User: How does this starting antibody Fv sit on its target, a Fido domain-containing protein from Halobacteria?

Starting design: VH: QVQLVQSGAEVKKPGSSVKVSCKASGYTFRTNFMHWVRQAPGQGLEWIGYIRPSSGDTEYNQKFKDKATITADESTNTAYMELSSLRSEDTAVYYCAREGLALAYWGQGTLVTVSS VL: DIQMTQSPSTLSASVGDRVTITCSASSSVWFAHWYQQKPGKAPKLLIYTTFRLQSGVPARFSGSGSGTEFTLTISSLQPDDFATYYCHQYESYPYTFGQGTKVEVK

Target: MADDMLPTPEEILATHEELEDAYNMQYTGTRVPAPKLDLRDILQECEQYERPYFRAACLLRQLITMHLFEDGNKRTAWVTTREYLSRLDEVPAERGPTSERVLKRIRRYDVGEIAEWLEKGEIDKDRLQP

A model of the two together, with the target as the first chain:
């Protein structure tokens, strides 16, 4: 069920290219020679989780931390993750600008902690400090 | 297919209240945010607030905090907005809208007319 | 509050014209969303997340922008496109719409 809704490497790349164009990004393109292969590896890792919010959390974390693009990694990851959840008729629980703070500090949280944040809006806010 | 069907038009006297309903179908009602938006005659759109039915989590535009009360009933997949102490400037079309990747689905609107 | 200010308030155009509507946010947002509304009808989502076309929306519509400046473009205006257009942010409370831009027959 959830496997049918995960994006493909091509969809993620297309999303990023559209963001580059729409936002007139100063730095464009990828930082890696074979971005489709890296994206395939990310998707294979995230497919190992059975629950959709864990898959979403894995996508979000991996797309941000792997830093495949010159610019727009967080926005690409966020758009990709929100669109994945939307295919499953779900939305992230967090409402408002706190999302940007979490995304900037995403390495401080594991996949399970990010999944709880996406599903219920619960996260250890002590780790949002600089 | 997502559908939002609102209750019919209301004509009310100043000082009374009205409760507008929005019955949802075609999606997971309990975990998705339902918004209310008003449009006064000849005017633009104003966000009133939202509810997440499963948790009762609500947020209101401060302008409407003492005017509107938003609730939801999961057993009937219905959201409600009650407007209290009605005045003539509350005359407007009131829409419910389901949040997704923006407000993708809208009810047909409920005209509330407040006149003596 | 983040104010969304649209320009122009009213636009007269002919079929085939390229139409551009701008939306200026009083402080930075990640995304803007665009709606079309015809008299007596509910708003219809056109563009979400600044650049994504909603299902069923013709390719002549496009969106772009970032930070405080966003645009909706209709590449070649069609008769069905005479309507009022609203931009929208829902990142900061209260969520706000622009005041609207009415596109009329010239």
């Amino acid at each position: 069920m959830a496997d049918d809704m995960l994006p493909t490497p091509e969809e993620i790349l297309a999303t990023h290219e559209e963001l580059e164009d729409a936002y007139n990004m100063q730095y464009t393109g990828t930082r890696v020679p074979a971005p489709k292969l890296d994206l395939r590896d990310i998707l294979q890792e995230c497919e190992q989780y059975e629950r959709p919010y864990f898959r979403a959390a894995c996508l979000l974390r991996q797309l941000i931390t792997m830093h495949l693009f010159e610019d727009g990694n967080k926005r690409t990851a966020w758009v990709t993750t929100r669109e994945y959840l939307s295919r499953l008729d779900e939305v992230p629980a967090e409402r408002g600008p706190t999302s940007e703070r979490v995304l900037k500090r995403i390495r401080r949280y594991d996949v399970g902690e990010i999944a709880e944040w996406l599903e219920k809006g619960e996260i250890d806010k002590d780790r949002l400090q600089p | 297919q997502v559908q939002l069907v609102q209750s019919g038009a209301e004509v009310k006297k100043p000082g009374s209240s009205v409760k507008v309903s929005c019955k949802a179908s075609g999606y997971t009602f309990r975990t998705n945010f339902m918004h209310w938006v008003r449009q006064a005659p000849g005017q633009g759109l104003e966000w009133i607030g939202y509810i997440r039915p499963s948790s009762g989590d609500t947020e209101y535009n401060q302008k409407f905090k003492d005017k509107a009360t938003i609730t939801a009933d999961e057993s009937t997949n219905t959201a409600y907005m009650e407007l209290s102490s009605l005045r003539s400037e509350d005359t407007a079309v009131y829409y419910c809208a389901r949040e997704g990747l923006a407000l993708a689905y809208w009810g047909q609107g409920t005209l509330v007319t407040v006149s003596s | 509050d983040i104010q969304m200010t649209q320009s122009p308030s009213t636009l007269s155009a002919s079929v085939g014209d390229r139409v551009t509507i701008t939306c200026s946010a009083s402080s930075s947002v990640w995304f803007a969303h665009w709606y079309q509304q015809k008299p007596g009808k509910a708003p219809k989502l056109l563009i979400y997340t600044t650049f994504r076309l909603q299902s069923g929306v013709p390719a002549r519509f496009s969106g772009s922008g970032s930070g405080t400046e966003f645009t909706l473009t209709i590449s070649s205006l069609q008769p069905d496109d005479f309507a009022t257009y609203y931009c929208h942010q829902y990142e900061s409370y209260p969520y706000t719409f622009g005041q609207g831009t009415k596109v009329e027959v010239k």

Reply: The light chain lies against the target's helices, with its Trp30, Phe31 and Phe51 providing aromatic packing. Heavy-chain Leu101 rests on a helix too, while heavy-chain Arg98 and Glu99 pair with Asp89 and Arg95 in the adjoining target loop. Numbering is sequential along each chain. All structures and binding effects here are predictions, not experimental findings.

User: What happens with glutamine in place of light-chain Thr49 and tyrosine in place of light-chain Phe51?

Reply: The pair is predicted to be very harmful, so the starting design remains our reference, the best so far. In CDR-L2, Thr49 touches target Val79, and Phe51 lies against target Glu18, Leu19, Ala22 and Tyr23. The mutant cannot be placed reliably, so its contacts are unknown, and neither mutation can be singled out.

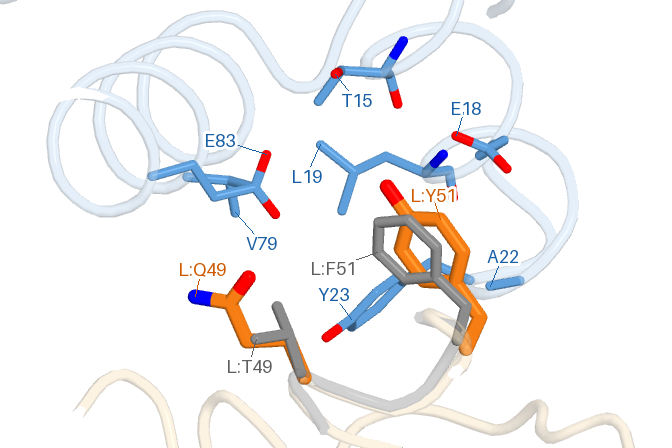
Glutamine and tyrosine in place of light-chain Thr49 and Phe51, overlaid on the earlier pose, with old side chains gray, new ones orange and target residues, including Tyr23 and Val79, blue. Dashes in these pictures mark polar contacts in a single prediction; a bond that most other predictions lack is treated as absent in the text.

User: And glutamine in place of light-chain Arg52?

Reply: This is predicted to be strongly harmful. The CDR-L2 arginine forms salt bridges with target Glu18 and Glu83 and a hydrogen bond with target Thr15. Glutamine manages only a hydrogen bond to Glu83, suggesting that this acidic patch needs a positive charge.

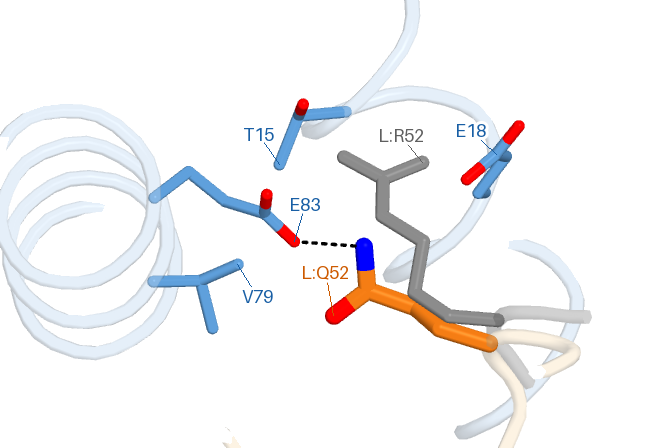
Glutamine in place of light-chain Arg52, with target Thr15, Glu18 and Glu83.

User: What about valine in place of heavy-chain Leu101?

Reply: Valine is predicted to be harmful. From CDR-H3, leucine rests against target Arg82, Glu83 and Ser86. Valine only grazes Arg82 and Ser86, probably because it is one carbon shorter.

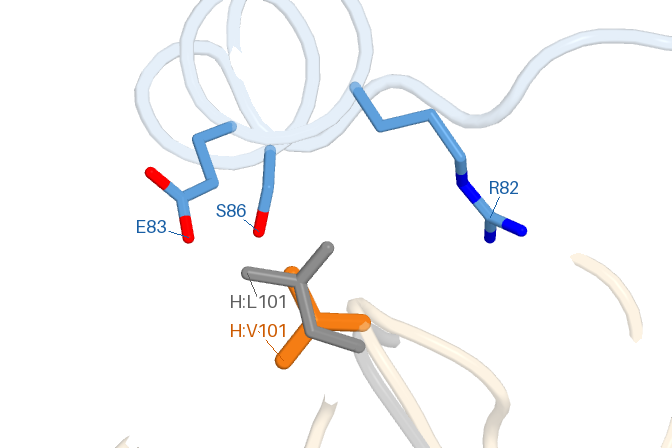
Valine in place of heavy-chain Leu101, with target Arg82, Glu83 and Ser86.

User: How does tryptophan in place of heavy-chain Leu101 fare?

Reply: It too is predicted to be harmful. Tryptophan meets target Val79 and Arg82 and hydrogen-bonds to Glu83, but leaves Ser86. Heavy-chain Glu99 loses its salt bridge to target Arg82, and light-chain Phe31 and Thr49 lose packing, so the large ring may crowd its neighbors.

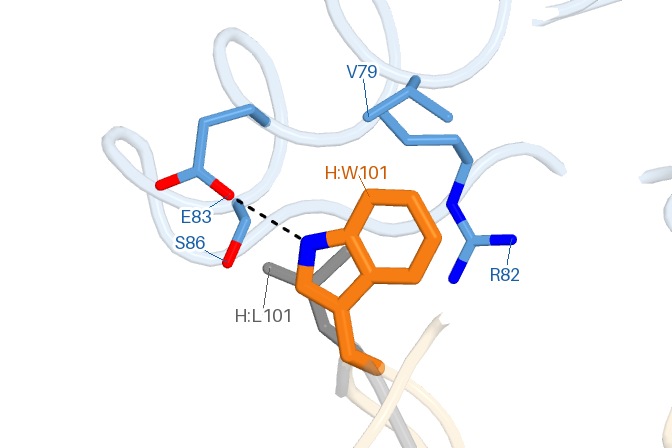
Tryptophan in place of heavy-chain Leu101, with target Val79, Arg82, Glu83 and Ser86.

User: What does leucine in place of light-chain Val29 do?

Reply: It is predicted to be helpful, and this design becomes the reference. Neither residue makes lasting contact with the target from this CDR-L1 position. Elsewhere, heavy-chain Arg52 gains packing against target Ala93, and heavy-chain Glu99 against target Val91. Leucine may adjust how the antibody sits, but the contacts offer no direct explanation.

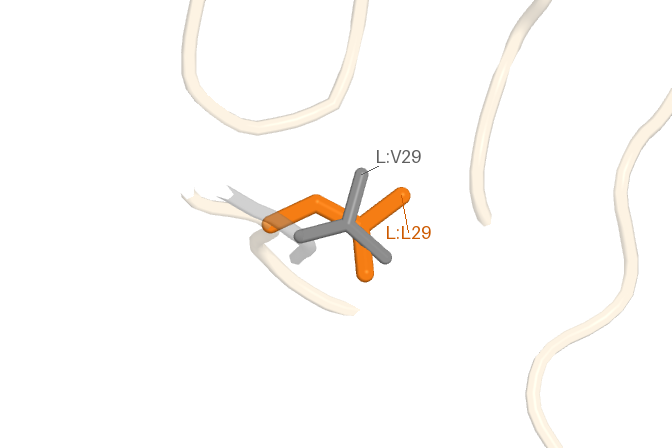
Leucine in place of light-chain Val29, with no target residue near enough to draw.

User: Suppose the heavy chain has threonine in place of Arg52 and arginine in place of Leu101?

Reply: Together they are predicted to be severely harmful. In the reference, this CDR-H2 arginine touches target Ala93 and hydrogen-bonds to the backbone of target Glu119, while Leu101 keeps its helix contacts. No dependable binding arrangement emerges for the mutant. A new arginine beside target Arg82 could be repelled, but either mutation might be responsible.

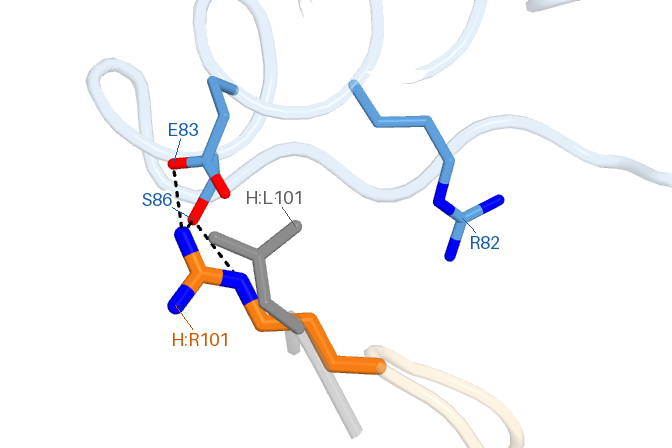
Arginine in place of heavy-chain Leu101, with target Arg82, Glu83 and Ser86.

User: And asparagine in place of light-chain Ser92?

Reply: This mutation is predicted to be helpful and joins light-chain Leu29 in the reference. The CDR-L3 serine has no stable target contact, whereas asparagine brushes target Pro97. Light-chain Tyr95 gains a hydrogen bond to the backbone of target Arg95, though heavy-chain Glu99 leaves target Val91. The benefit may be partly indirect.

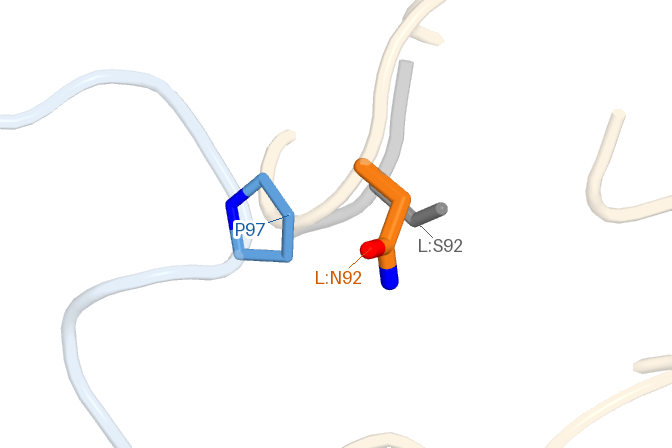
Asparagine in place of light-chain Ser92, with target Pro97.

User: What about tyrosine in place of that light-chain Asn92?

Reply: Tyrosine is predicted to be harmless, leaving binding about the same, so asparagine stays. The ring lies more fully against target Pro97, as aromatics often do with proline, but light-chain Tyr93 loses contact with target Gly96. The two effects may cancel.

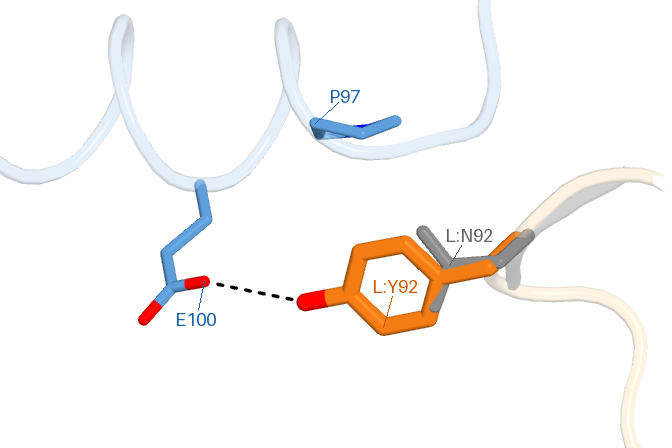
Tyrosine in place of light-chain Asn92, with target Pro97 and Glu100.

User: How about tryptophan in place of light-chain Tyr95?

Reply: The swap is predicted to be essentially neutral, and the reference stands. This CDR-L3 position trades a hydrogen bond to the backbone of target Arg95 for packing against that residue. Heavy-chain Glu99 and light-chain Ser66 gain contacts while light-chain Tyr90 and Tyr93 lose them, apparently an even exchange.

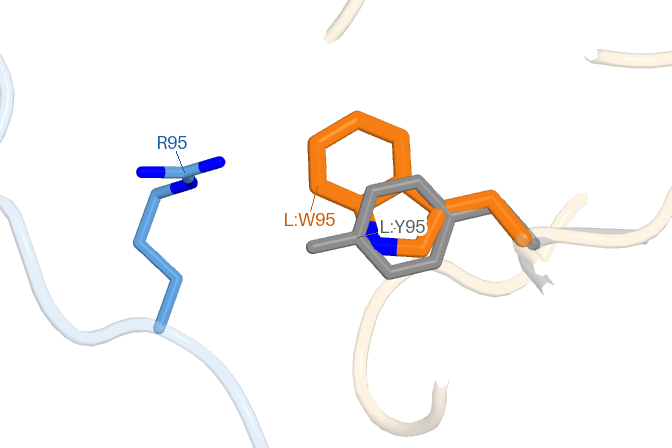
Tryptophan in place of light-chain Tyr95, with target Arg95.

User: What comes of serine in place of heavy-chain Asn32?

Reply: It is predicted to be harmful. The CDR-H1 asparagine hydrogen-bonds to the backbone of target Asp89, which serine hardly reaches. Serine is also polar but probably too short for that bond. Light-chain Tyr93 also loses its packing against target Arg95.

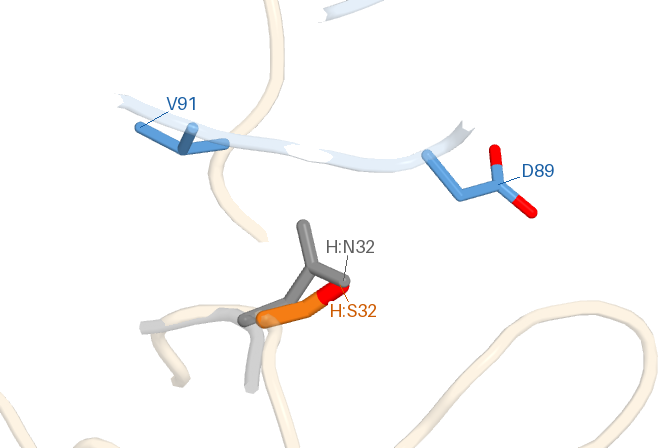
Serine in place of heavy-chain Asn32, with target Asp89 and Val91.

User: And isoleucine in place of heavy-chain Leu101?

Reply: Even this conservative mutation is predicted to be harmful. Isoleucine keeps target Glu83 and Ser86 but loses Arg82, which also loses its hydrogen bond with light-chain Tyr90. Like valine, isoleucine branches next to the backbone, so shape seems to matter as well as size.

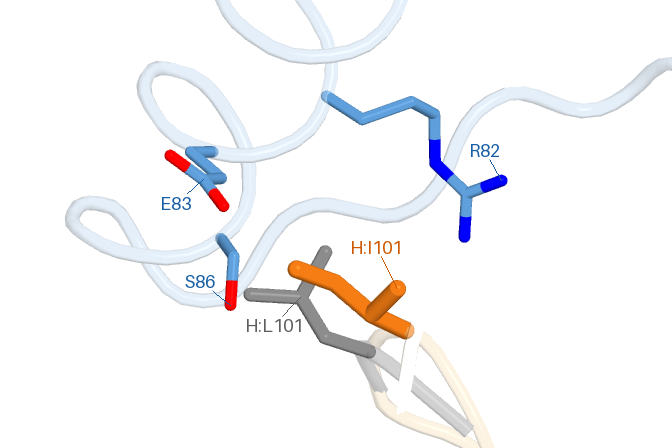
Isoleucine in place of heavy-chain Leu101, with target Arg82, Glu83 and Ser86.

User: What if the heavy chain has asparagine in place of Thr28 and leucine in place of Gly100?

Reply: The combination is predicted to be helpful, and both mutations enter the reference. In CDR-H1, Thr28's hydrogen bonds to target Asp89 give way to a faint contact with target Glu90. In CDR-H3, glycine's backbone hydrogen bond to target Arg82 is replaced by leucine packing against target Ser86 and Asp89. Light-chain Tyr93 and Tyr95 also lose contacts. The added packing may outweigh these losses, but neither mutation can be credited alone.

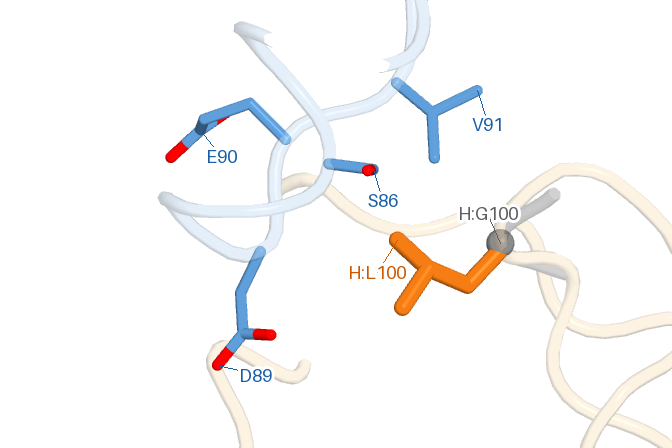
Leucine in place of heavy-chain Gly100, with target Ser86, Asp89, Glu90 and Val91.

User: What does tyrosine in place of light-chain Phe51 do by itself?

Reply: It is predicted to be very harmful. The ring still meets target Glu18, Leu19 and Ala22 but loses Tyr23, suggesting that the added hydroxyl fits poorly in this snug site. That could also account for the earlier result alongside light-chain Gln49, though it does not clear the glutamine.

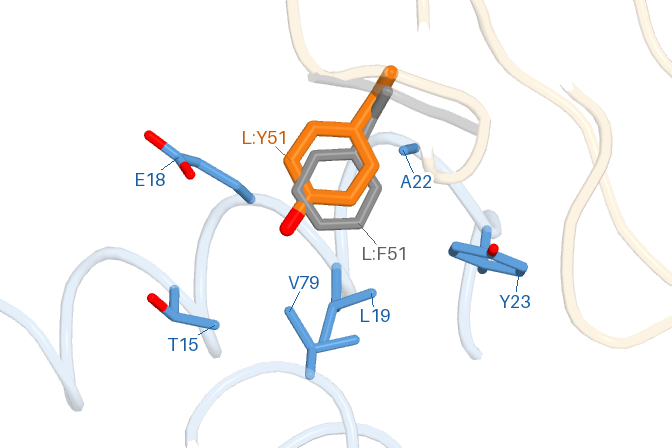
Tyrosine in place of light-chain Phe51, with target Glu18, Leu19, Ala22 and Tyr23.

User: And tyrosine in place of light-chain Phe31?

Reply: Here tyrosine is predicted to be harmful. The CDR-L1 phenylalanine lies against target Arg75, Trp78 and Val79. Tyrosine adds a hydrogen bond to the Arg75 backbone but gives up Val79. Despite some gains elsewhere, heavy-chain Tyr50 and light-chain Tyr90 lose contacts too. Satisfying the hydroxyl may pull the ring from its hydrophobic seat.

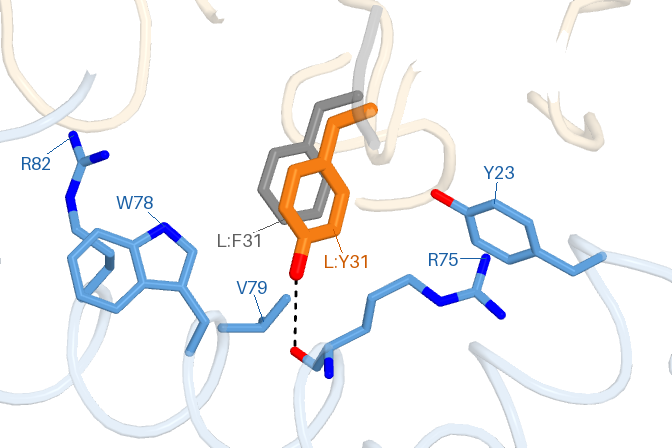
Tyrosine in place of light-chain Phe31, with target Arg75, Trp78 and Val79.

User: Which design is best overall?

Reply: It is the one carrying light-chain Leu29 and Asn92 with heavy-chain Asn28 and Leu100. It is predicted to be far better than the start, and its interface is modelled with confidence.

Final design: VH: QVQLVQSGAEVKKPGSSVKVSCKASGYNFRTNFMHWVRQAPGQGLEWIGYIRPSSGDTEYNQKFKDKATITADESTNTAYMELSSLRSEDTAVYYCARELLALAYWGQGTLVTVSS VL: DIQMTQSPSTLSASVGDRVTITCSASSSLWFAHWYQQKPGKAPKLLIYTTFRLQSGVPARFSGSGSGTEFTLTISSLQPDDFATYYCHQYENYPYTFGQGTKVEVK

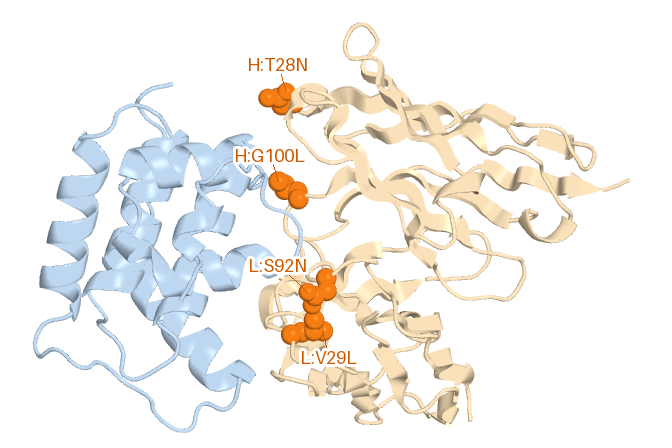
The whole final complex, with the target pale blue, the binder pale orange and side chains that differ from the start as orange spheres.

User: So what does this target want from a binder?

Reply: On the light chain, the predictions favor phenylalanine at 31 and 51 against the target's helices, and a positive arginine at 52 between target Glu18 and Glu83. On the heavy chain, they favor leucine's shape at 101 and asparagine's reach at 32. Light-chain Trp30 and the salt bridges of heavy-chain Arg98 and Glu99 also feature in the interface, though no mutation tests them.

The predicted gains lie around this core: light-chain Leu29 and Asn92, which have little or no target contact, and heavy-chain Asn28 and Leu100 as a pair. The light chain also tolerates tyrosine at 92 and tryptophan at 95. The predictions argue against adding hydroxyls to those two phenylalanines, removing the charge of light-chain Arg52, shortening heavy-chain Asn32, or putting a beta-branched or very bulky residue at heavy-chain 101.